Q: The target is a MerR family transcriptional regulator from Actinomycetes.

Target sequence: MSFYSPGETAEKSGFSIDTLRYYEKIGLLSDIARNAAGRRVFTDDDLAWLHMLRCLRETGMPIAEMLRFSELLRGGEETFKERVELLEAHDRRVEEQIAVLKTQQEHIQWKIGYYRKLT

Starting nanobody, numbered sequentially along its chain: EVQLVESGGGLVQPGGSLTLSCAASGITFSTYRMAWYRQAPGKKRELVAFIRSDGTPKYMDSVKGRFTISRDNAKNSVYLQMNSLRAEDTAVYYCAARLEYGMSRSWGQGTLVTVSS

The two are predicted to dock like this:
Amino acid sequence: MSFYSPGETAEKSGFSIDTLRYYEKIGLLSDIARNAAGRRVFTDDDLAWLHMLRCLRETGMPIAEMLRFSELLRGGEETFKERVELLEAHDRRVEEQIAVLKTQQEHIQWKIGYYRKLT
Amino acid sequence: EVQLVESGGGLVQPGGSLTLSCAASGITFSTYRMAWYRQAPGKKRELVAFIRSDGTPKYMDSVKGRFTISRDNAKNSVYLQMNSLRAEDTAVYYCAARLEYGMSRSWGQGTLVTVSS
């Protein structure tokens, strides 16, 4: 397990430093460790969590739902069922997005074929 | 409810040794990440050492080579062997537990270590 500065964490996670501060402020990032000099240190576990947050955000989960997921995690083992339900609901929304994108992709492919015939 | 109880703190001379223990209850201990933190007066709480559920330990540079973190899943306990103690190691030491990334840590009440002549 490696330890990372806030700048290294931003570089590795793909989030800006401002986003990391915001996530800490609103509770999506909590209990960030500090070194002997009092500076923040992030772990590989923190990066794994940020990767999960990025997945949720980029698949369109609203920040309020991301916060609810974080709260469920803090509830420990008693909330596994609720976590599954929240993620299953999001998975269904992602499936709907995939279906829409596939339909739009088919339209693009038709247009490519149309133009290829004219060239 | 997660409960963490530290023990083993005390007064020790520079160069001496101490072993801290933390007994955990209310969790499936073998799946939890465990850590030791410390807080000296007037300073922010700092990470000392971390041990994964598979037993892999990690140390902050300030203690590397002097401290050893270990766990005994059969006894639901995590330990910190502290050798070559220095005055700057004086602090209240806290045991911490977390199941997975994204969760808040559970904390013990702390045990005082004083390194003084």
């Amino acid at each position: 397990m490696s330890f990372y500065s806030p700048g290294e964490t931003a570089e590795k996670s793909g989030f800006s430093i401002d986003t990391l501060r915001y996530y800490e402020k609103i509770g999506l990032l909590s209990d960030i460790a500090r070194n002997a000099a009092g500076r923040r240190v992030f772990t590989d576990d923190d990066l794994a969590w940020l990767h999960m947050l990025r997945c949720l955000r980029e698949t369109g989960m609203p920040i309020a739902e991301m916060l609810r997921f974080s709260e469920l995690l803090r509830g420990g083992e008693e909330t596994f069922k609720e976590r599954v339900e929240l993620l299953e609901a999001h998975d269904r929304r992602v499936e709907e997005q995939i279906a829409v994108l596939k339909t739009q992709q088919e339209h693009i492919q038709w247009k490519i074929g149309y133009y290829r015939k004219l060239t | 409810e997660v409960q963490l109880v530290e023990s083993g703190g005390g007064l020790v001379q520079p160069g001496g040794s101490l072993t801290l223990s933390c007994a955990a209850s209310g969790i499936t201990f073998s799946t939890y990440r465990m850590a030791w933190y410390r807080q000296a007066p007037g300073k922010k709480r700092e990470l000392v050492a971390f041990i994964r559920s598979d037993g892999t330990p990690k140390y902050m540079d300030s203690v590397k080579g002097r401290f050893t973190i270990s766990r005994d899943n059969a006894k639901n306990s995590v330990y910190l062997q502290m050798n070559s103690l220095r005055a700057e190691d004086t602090a209240v030491y806290y045991c911490a537990a977390r199941l997975e990334y994204g969760m808040s840590r559970s904390w013990g009440q702390g045990t005082l270590v004083t390194v003084s002549s």

A: Every structure and outcome here is a computed prediction, with no measurement behind it.

Q: What does M103L, in the binder's CDR3, do to the starting design?

A: The calculation strongly disfavors it. M103 rests against target L73 and G76, whereas the leucine variant cannot be placed reliably on the target. Methionine's flexibility may matter in this setting, but there are no new contacts to check that against.

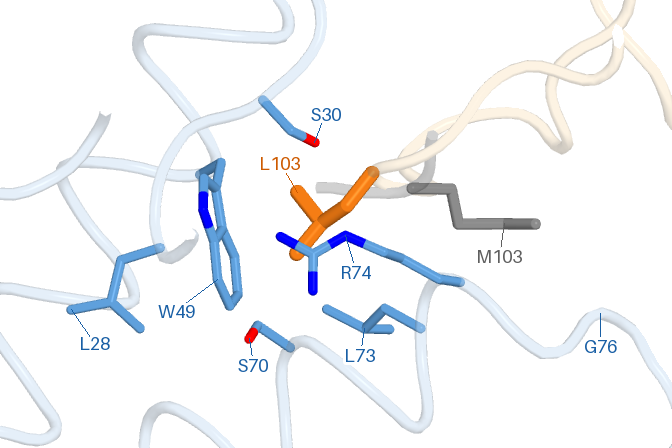
M103L with target residues including L73 and G76, showing the old side chain in gray, the new one in orange and the target's residues in blue. In every panel, a dashed line is a polar contact in that particular model; the discussion ignores those that don't recur across predictions.

Q: How does T31L fare in CDR1?

A: Predicted binding is about the same, so the start remains the current lead. T31 only grazes target E77, while the larger leucine lies against E77 and F80. Binder T28 and Y32 gain hydrogen bonds to target E77, but the losses include binder E100's salt bridge to target R83. These changes may cancel out.

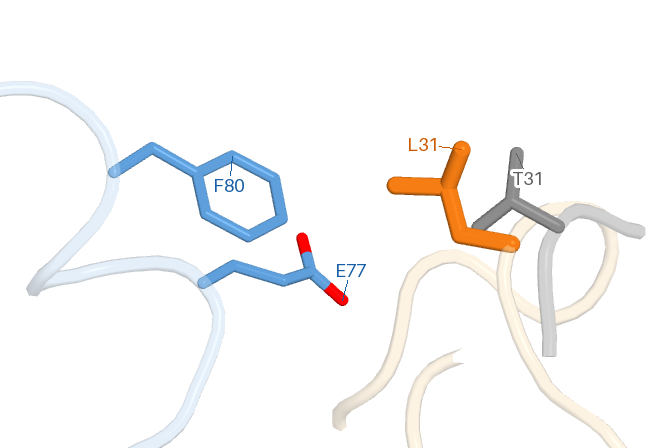
T31L beside target E77 and F80.

Q: What about Y101I in CDR3?

A: This is expected to be a far weaker binder. Y101 sits against D45, A48 and W49 on a target helix, and with isoleucine no dependable binding arrangement emerges. A short, branched side chain probably cannot cover the same surface as the broad ring.

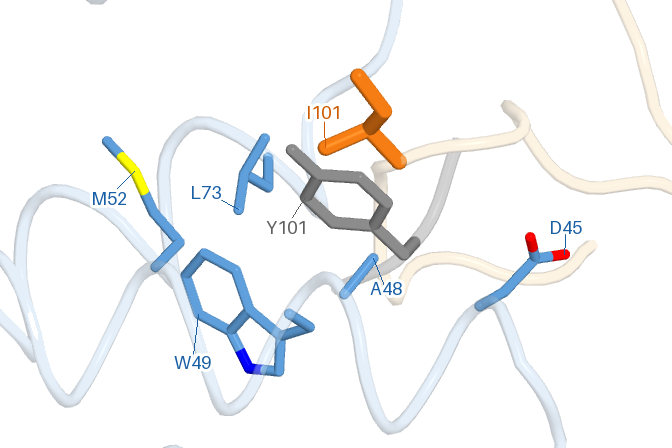
Y101I with target residues including D45, A48 and W49.

Q: And T28E in CDR1?

A: It is disfavored by the calculation. T28 hydrogen-bonds to target E77, and the variant's placement is uncertain. A plausible cause is that glutamate brings a negative charge toward another acid, where threonine offers a hydroxyl donor.

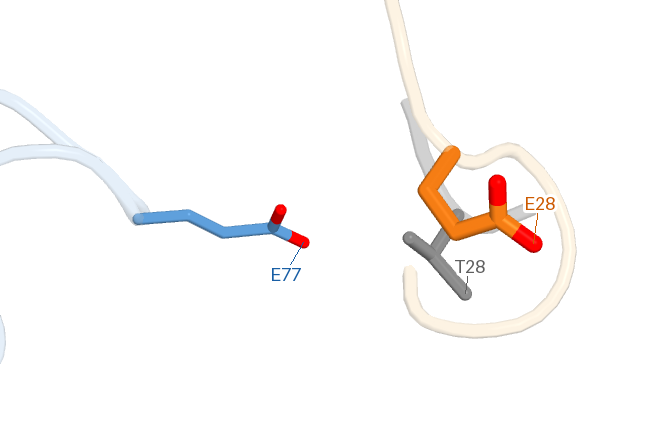
T28E next to target E77.

Q: What happens with R52F in CDR2?

A: A weaker binder is expected. R52 only brushes target D45, yet the phenylalanine variant has no convincing docked position. The positive charge may help near this acidic patch even without close contact.

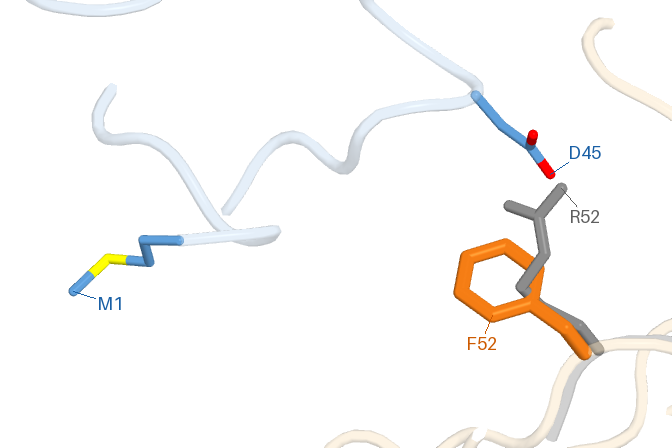
R52F with target M1 and D45.

Q: How does the charge reversal E100R in CDR3 turn out?

A: The calculation disfavors it. E100 touches target L73 and forms a salt bridge with target R83. Arginine would replace that attraction with repulsion, though the variant's structure is too uncertain to confirm this explanation.

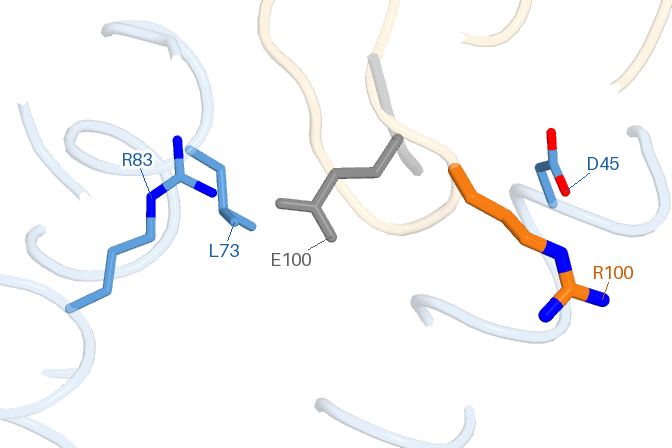
E100R among target D45, L73 and R83.

Q: What does Y101S do?

A: It is expected to give a much weaker binder, leaving the start as the current lead. No trustworthy complex is predicted. Serine has a hydroxyl but lacks the ring that meets target D45, A48 and W49, suggesting that a hydroxyl alone is not enough.

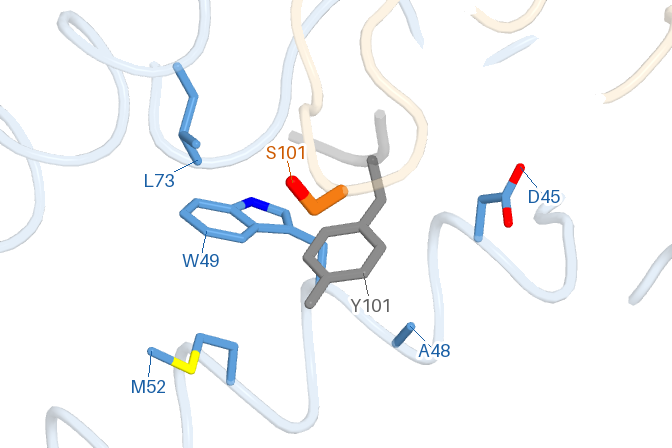
Y101S with target residues including D45, A48 and W49.

Q: How about K58A in CDR2?

A: This mutation is favored by the calculation, and the variant becomes the current lead. K58 lies against target F3; alanine keeps that contact and also meets target M1. Removing a long, charged side chain may let the target's nonpolar N-terminal residues settle closer.

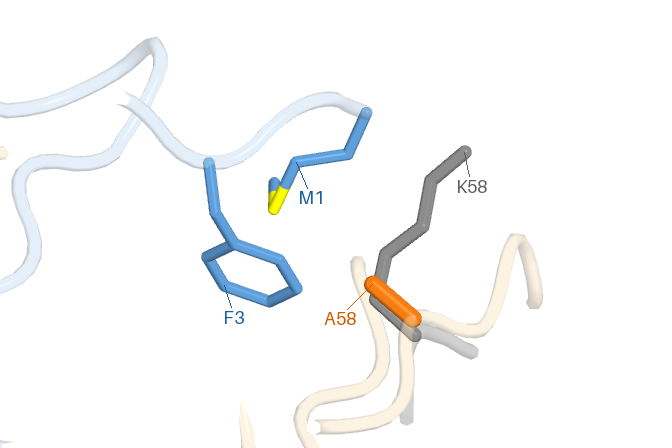
K58A beside target M1 and F3.

Q: With K58A in place, what does Y101F do?

A: The result is expected to be a weaker binder. In the current lead, Y101 contacts target D45 and W49, and phenylalanine keeps both while adding A48. The contacts do not explain the decline, although it suggests that tyrosine's hydroxyl contributes something.

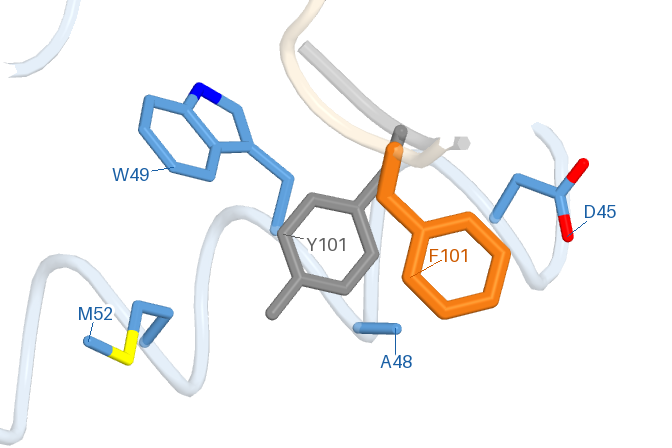
Y101F with target D45, A48, W49 and M52.

Q: What comes of A58V?

A: Valine is disfavored by the calculation. It touches target M1 and F3 just as alanine does, and elsewhere binder T28 gains a hydrogen bond to target E77 and binder M103 reaches target R74. Those contacts reveal no penalty, so crowding by the branched side chain is only a possibility.

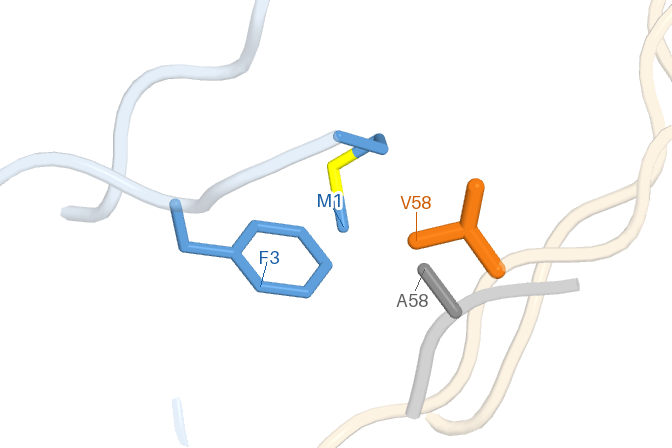
A58V beside target M1 and F3.

Q: And Y32H in CDR1?

A: A far weaker binder is expected. In the current lead, Y32 hydrogen-bonds to target E77, while the histidine variant has no well-defined placement. Histidine can also donate a hydrogen bond, but it may be too short to reach this acid.

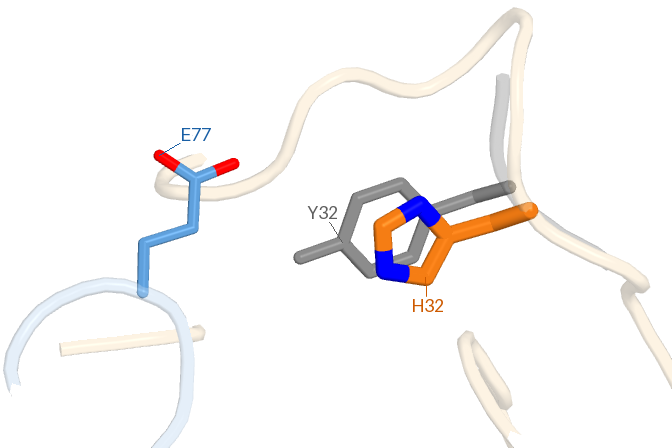
Y32H next to target E77.

Q: How does A58L compare?

A: The calculation disfavors it, so A58 stays. Leucine retains the contact with target F3 but loses M1. Lysine, valine and leucine all rank below alanine, which suggests that small size matters more here than added hydrophobic surface.

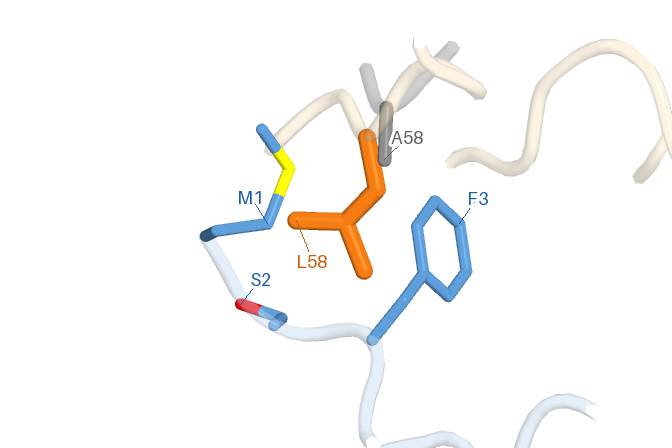
A58L with target M1, S2 and F3.

Q: What does M103L do in the design carrying K58A?

A: Here it is expected to make a stronger binder, and K58A+M103L becomes the current lead. M103 contacts only target G76 in this background, whereas leucine nestles among target W49, S70, L73 and R74. Hydrogen bonds also appear from binder T28 to target E77 and from binder R52 to target S2.

Leucine seems to fill a partly hydrophobic site formed by helical residues. The same mutation is strongly disfavored with K58 present, so its value depends on position 58, perhaps through a shift in how the nanobody sits.

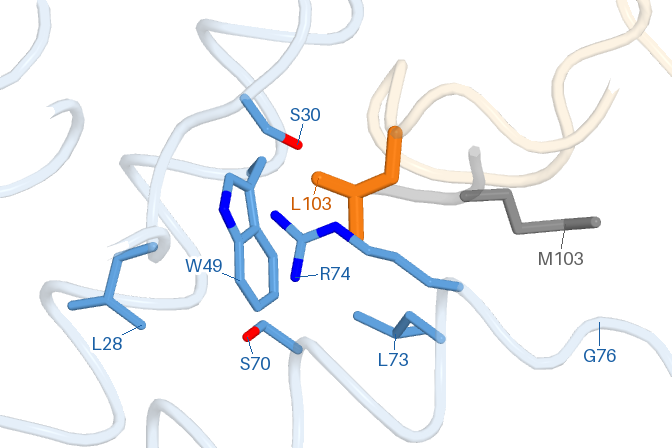
M103L with target residues including W49, S70, L73 and R74.

Q: What is the outcome of the R52K trial?

A: Predicted binding is essentially unchanged, and the current lead keeps R52. Lysine preserves arginine's salt bridge to target D44 but drops its hydrogen bond to target S2. Gains elsewhere include a salt bridge between binder R98 and target D45. Positive charge appears to be the main requirement at position 52.

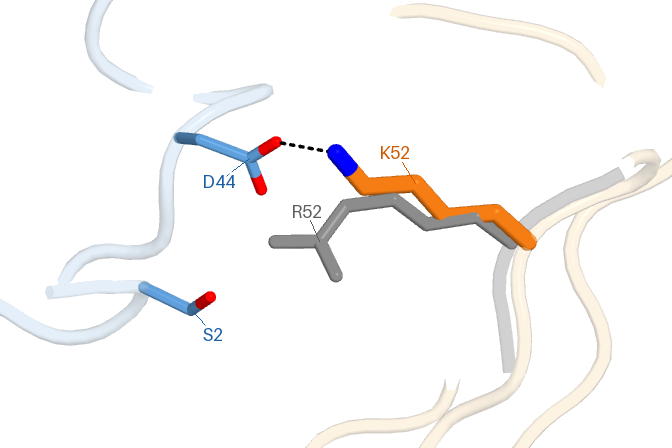
R52K beside target S2 and D44.

Q: And R52H?

A: It is heavily disfavored by the calculation. Histidine touches target M1 but makes neither the salt bridge to D44 nor the hydrogen bond to S2. Binder Y32, R33 and F50 also lose links to target E77, D44 and F3, respectively. As with phenylalanine, a largely uncharged ring seems a poor substitute for a long, positive side chain.

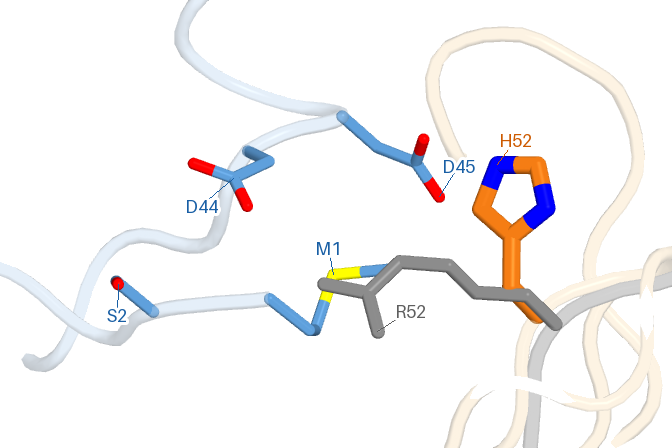
R52H with target M1, S2, D44 and D45.

Q: What does G102S do in CDR3?

A: This variant is expected to be a weaker binder. The G102 backbone hydrogen-bonds to target D45, whereas serine bonds to the backbone of target L73. Despite some new bonds nearby, binder Y101 leaves target W49 and M52, and binder E100 trades its salt bridge with target R83 for a position near the like-charged D45. Glycine may allow a loop shape that serine disturbs.

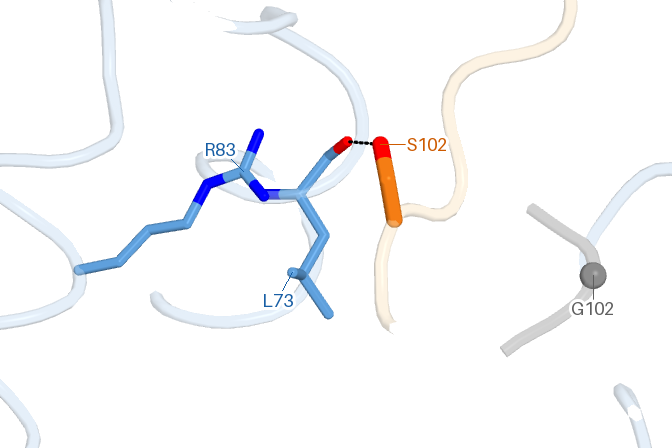
G102S with target L73 and R83, the old binder superimposed on the new pose.

Q: How does Y101I fare on top of K58A+M103L?

A: The calculation disfavors it by a wide margin. Here Y101 lies against target A48, W49, M52 and L73, while isoleucine makes only a hydrogen bond from its backbone to target R83. Binder Y32, R33 and R52 lose polar contacts too, although R52 gains a salt bridge to target D45. The ring may help position the rest of the interface.

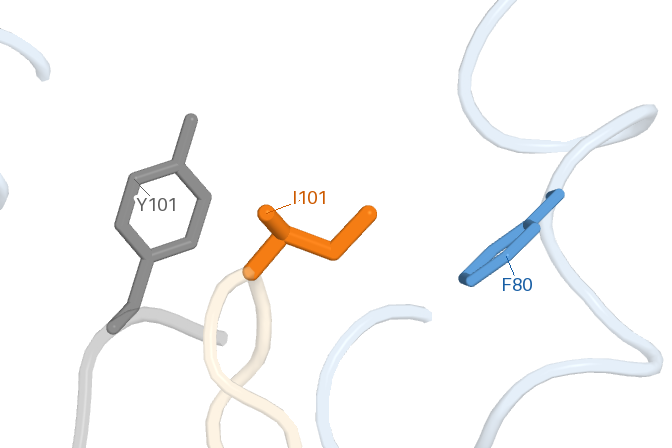
Y101I with target F80, the old binder superimposed on the new pose.

Q: And T31L on top of K58A+M103L?

A: It is expected to be a stronger binder and becomes the current lead. T31 has no consistent contact, while leucine rests on target E77 and F80. Binder Y32 now also leans on target E77, and binder E46 and R98 gain hydrogen bonds to the target backbone at A36 and D31, respectively.

Covering F80's aromatic surface, along with these gains, may outweigh the loss of binder E100's salt bridge to target R83 and binder Y101's contact with target L73. Leucine meets the same residues in the earlier, neutral trial, so its own contacts do not explain the difference.

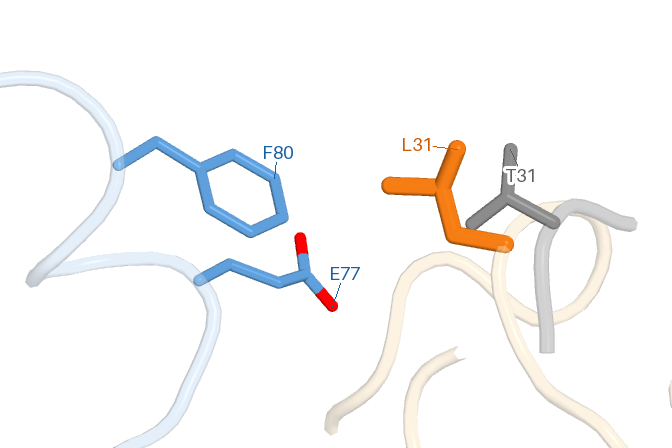
T31L beside target E77 and F80.

Q: Which design is best overall?

A: T31L+K58A+M103L is expected to be a far stronger binder than the start, and its interface is predicted with confidence.

Final sequence: EVQLVESGGGLVQPGGSLTLSCAASGITFSLYRMAWYRQAPGKKRELVAFIRSDGTPAYMDSVKGRFTISRDNAKNSVYLQMNSLRAEDTAVYYCAARLEYGLSRSWGQGTLVTVSS

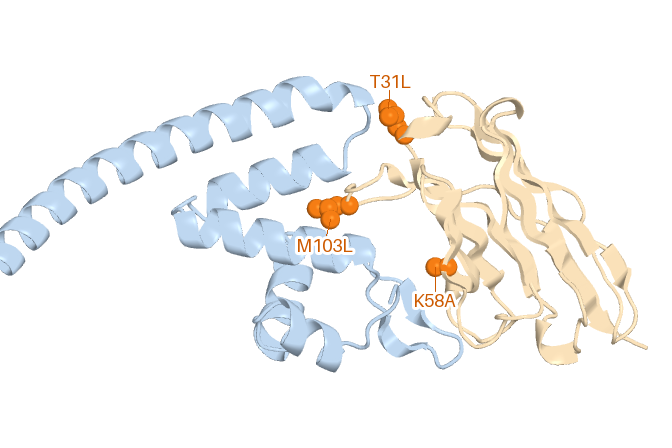
The whole final complex, with the target in pale blue, the binder in pale orange and the side chains that differ from the start as orange spheres.

Q: What does this target want from a binder?

A: In CDR3, the predictions favor tyrosine at 101 against the target helix bearing D45 and A48, glycine at 102, and leucine at 103 among target W49, S70, L73 and R74. In CDR1, they favor the hydrogen-bond donors T28 and Y32 facing target E77, with leucine at 31 on target F80. Both leucines depend on context: L103 is favored only with A58 present, and L31 only after K58A+M103L.

In CDR2, the preference is for arginine or lysine at 52 near target D44, and a small alanine at 58 against target F3. The modelled interface also includes binder framework residues E46, L47 and M60 around target F3 and A33 to A36, and salt bridges from binder R33, R98 and R105 to target aspartates, though no trial varies these positions.

The predictions argue against replacing the binder's Y101, even with phenylalanine, and against histidine at 32, serine at 102, bulk at 58 or an uncharged ring at 52. They also disfavor glutamate at 28 and arginine at 100, each of which risks facing a like charge on the target.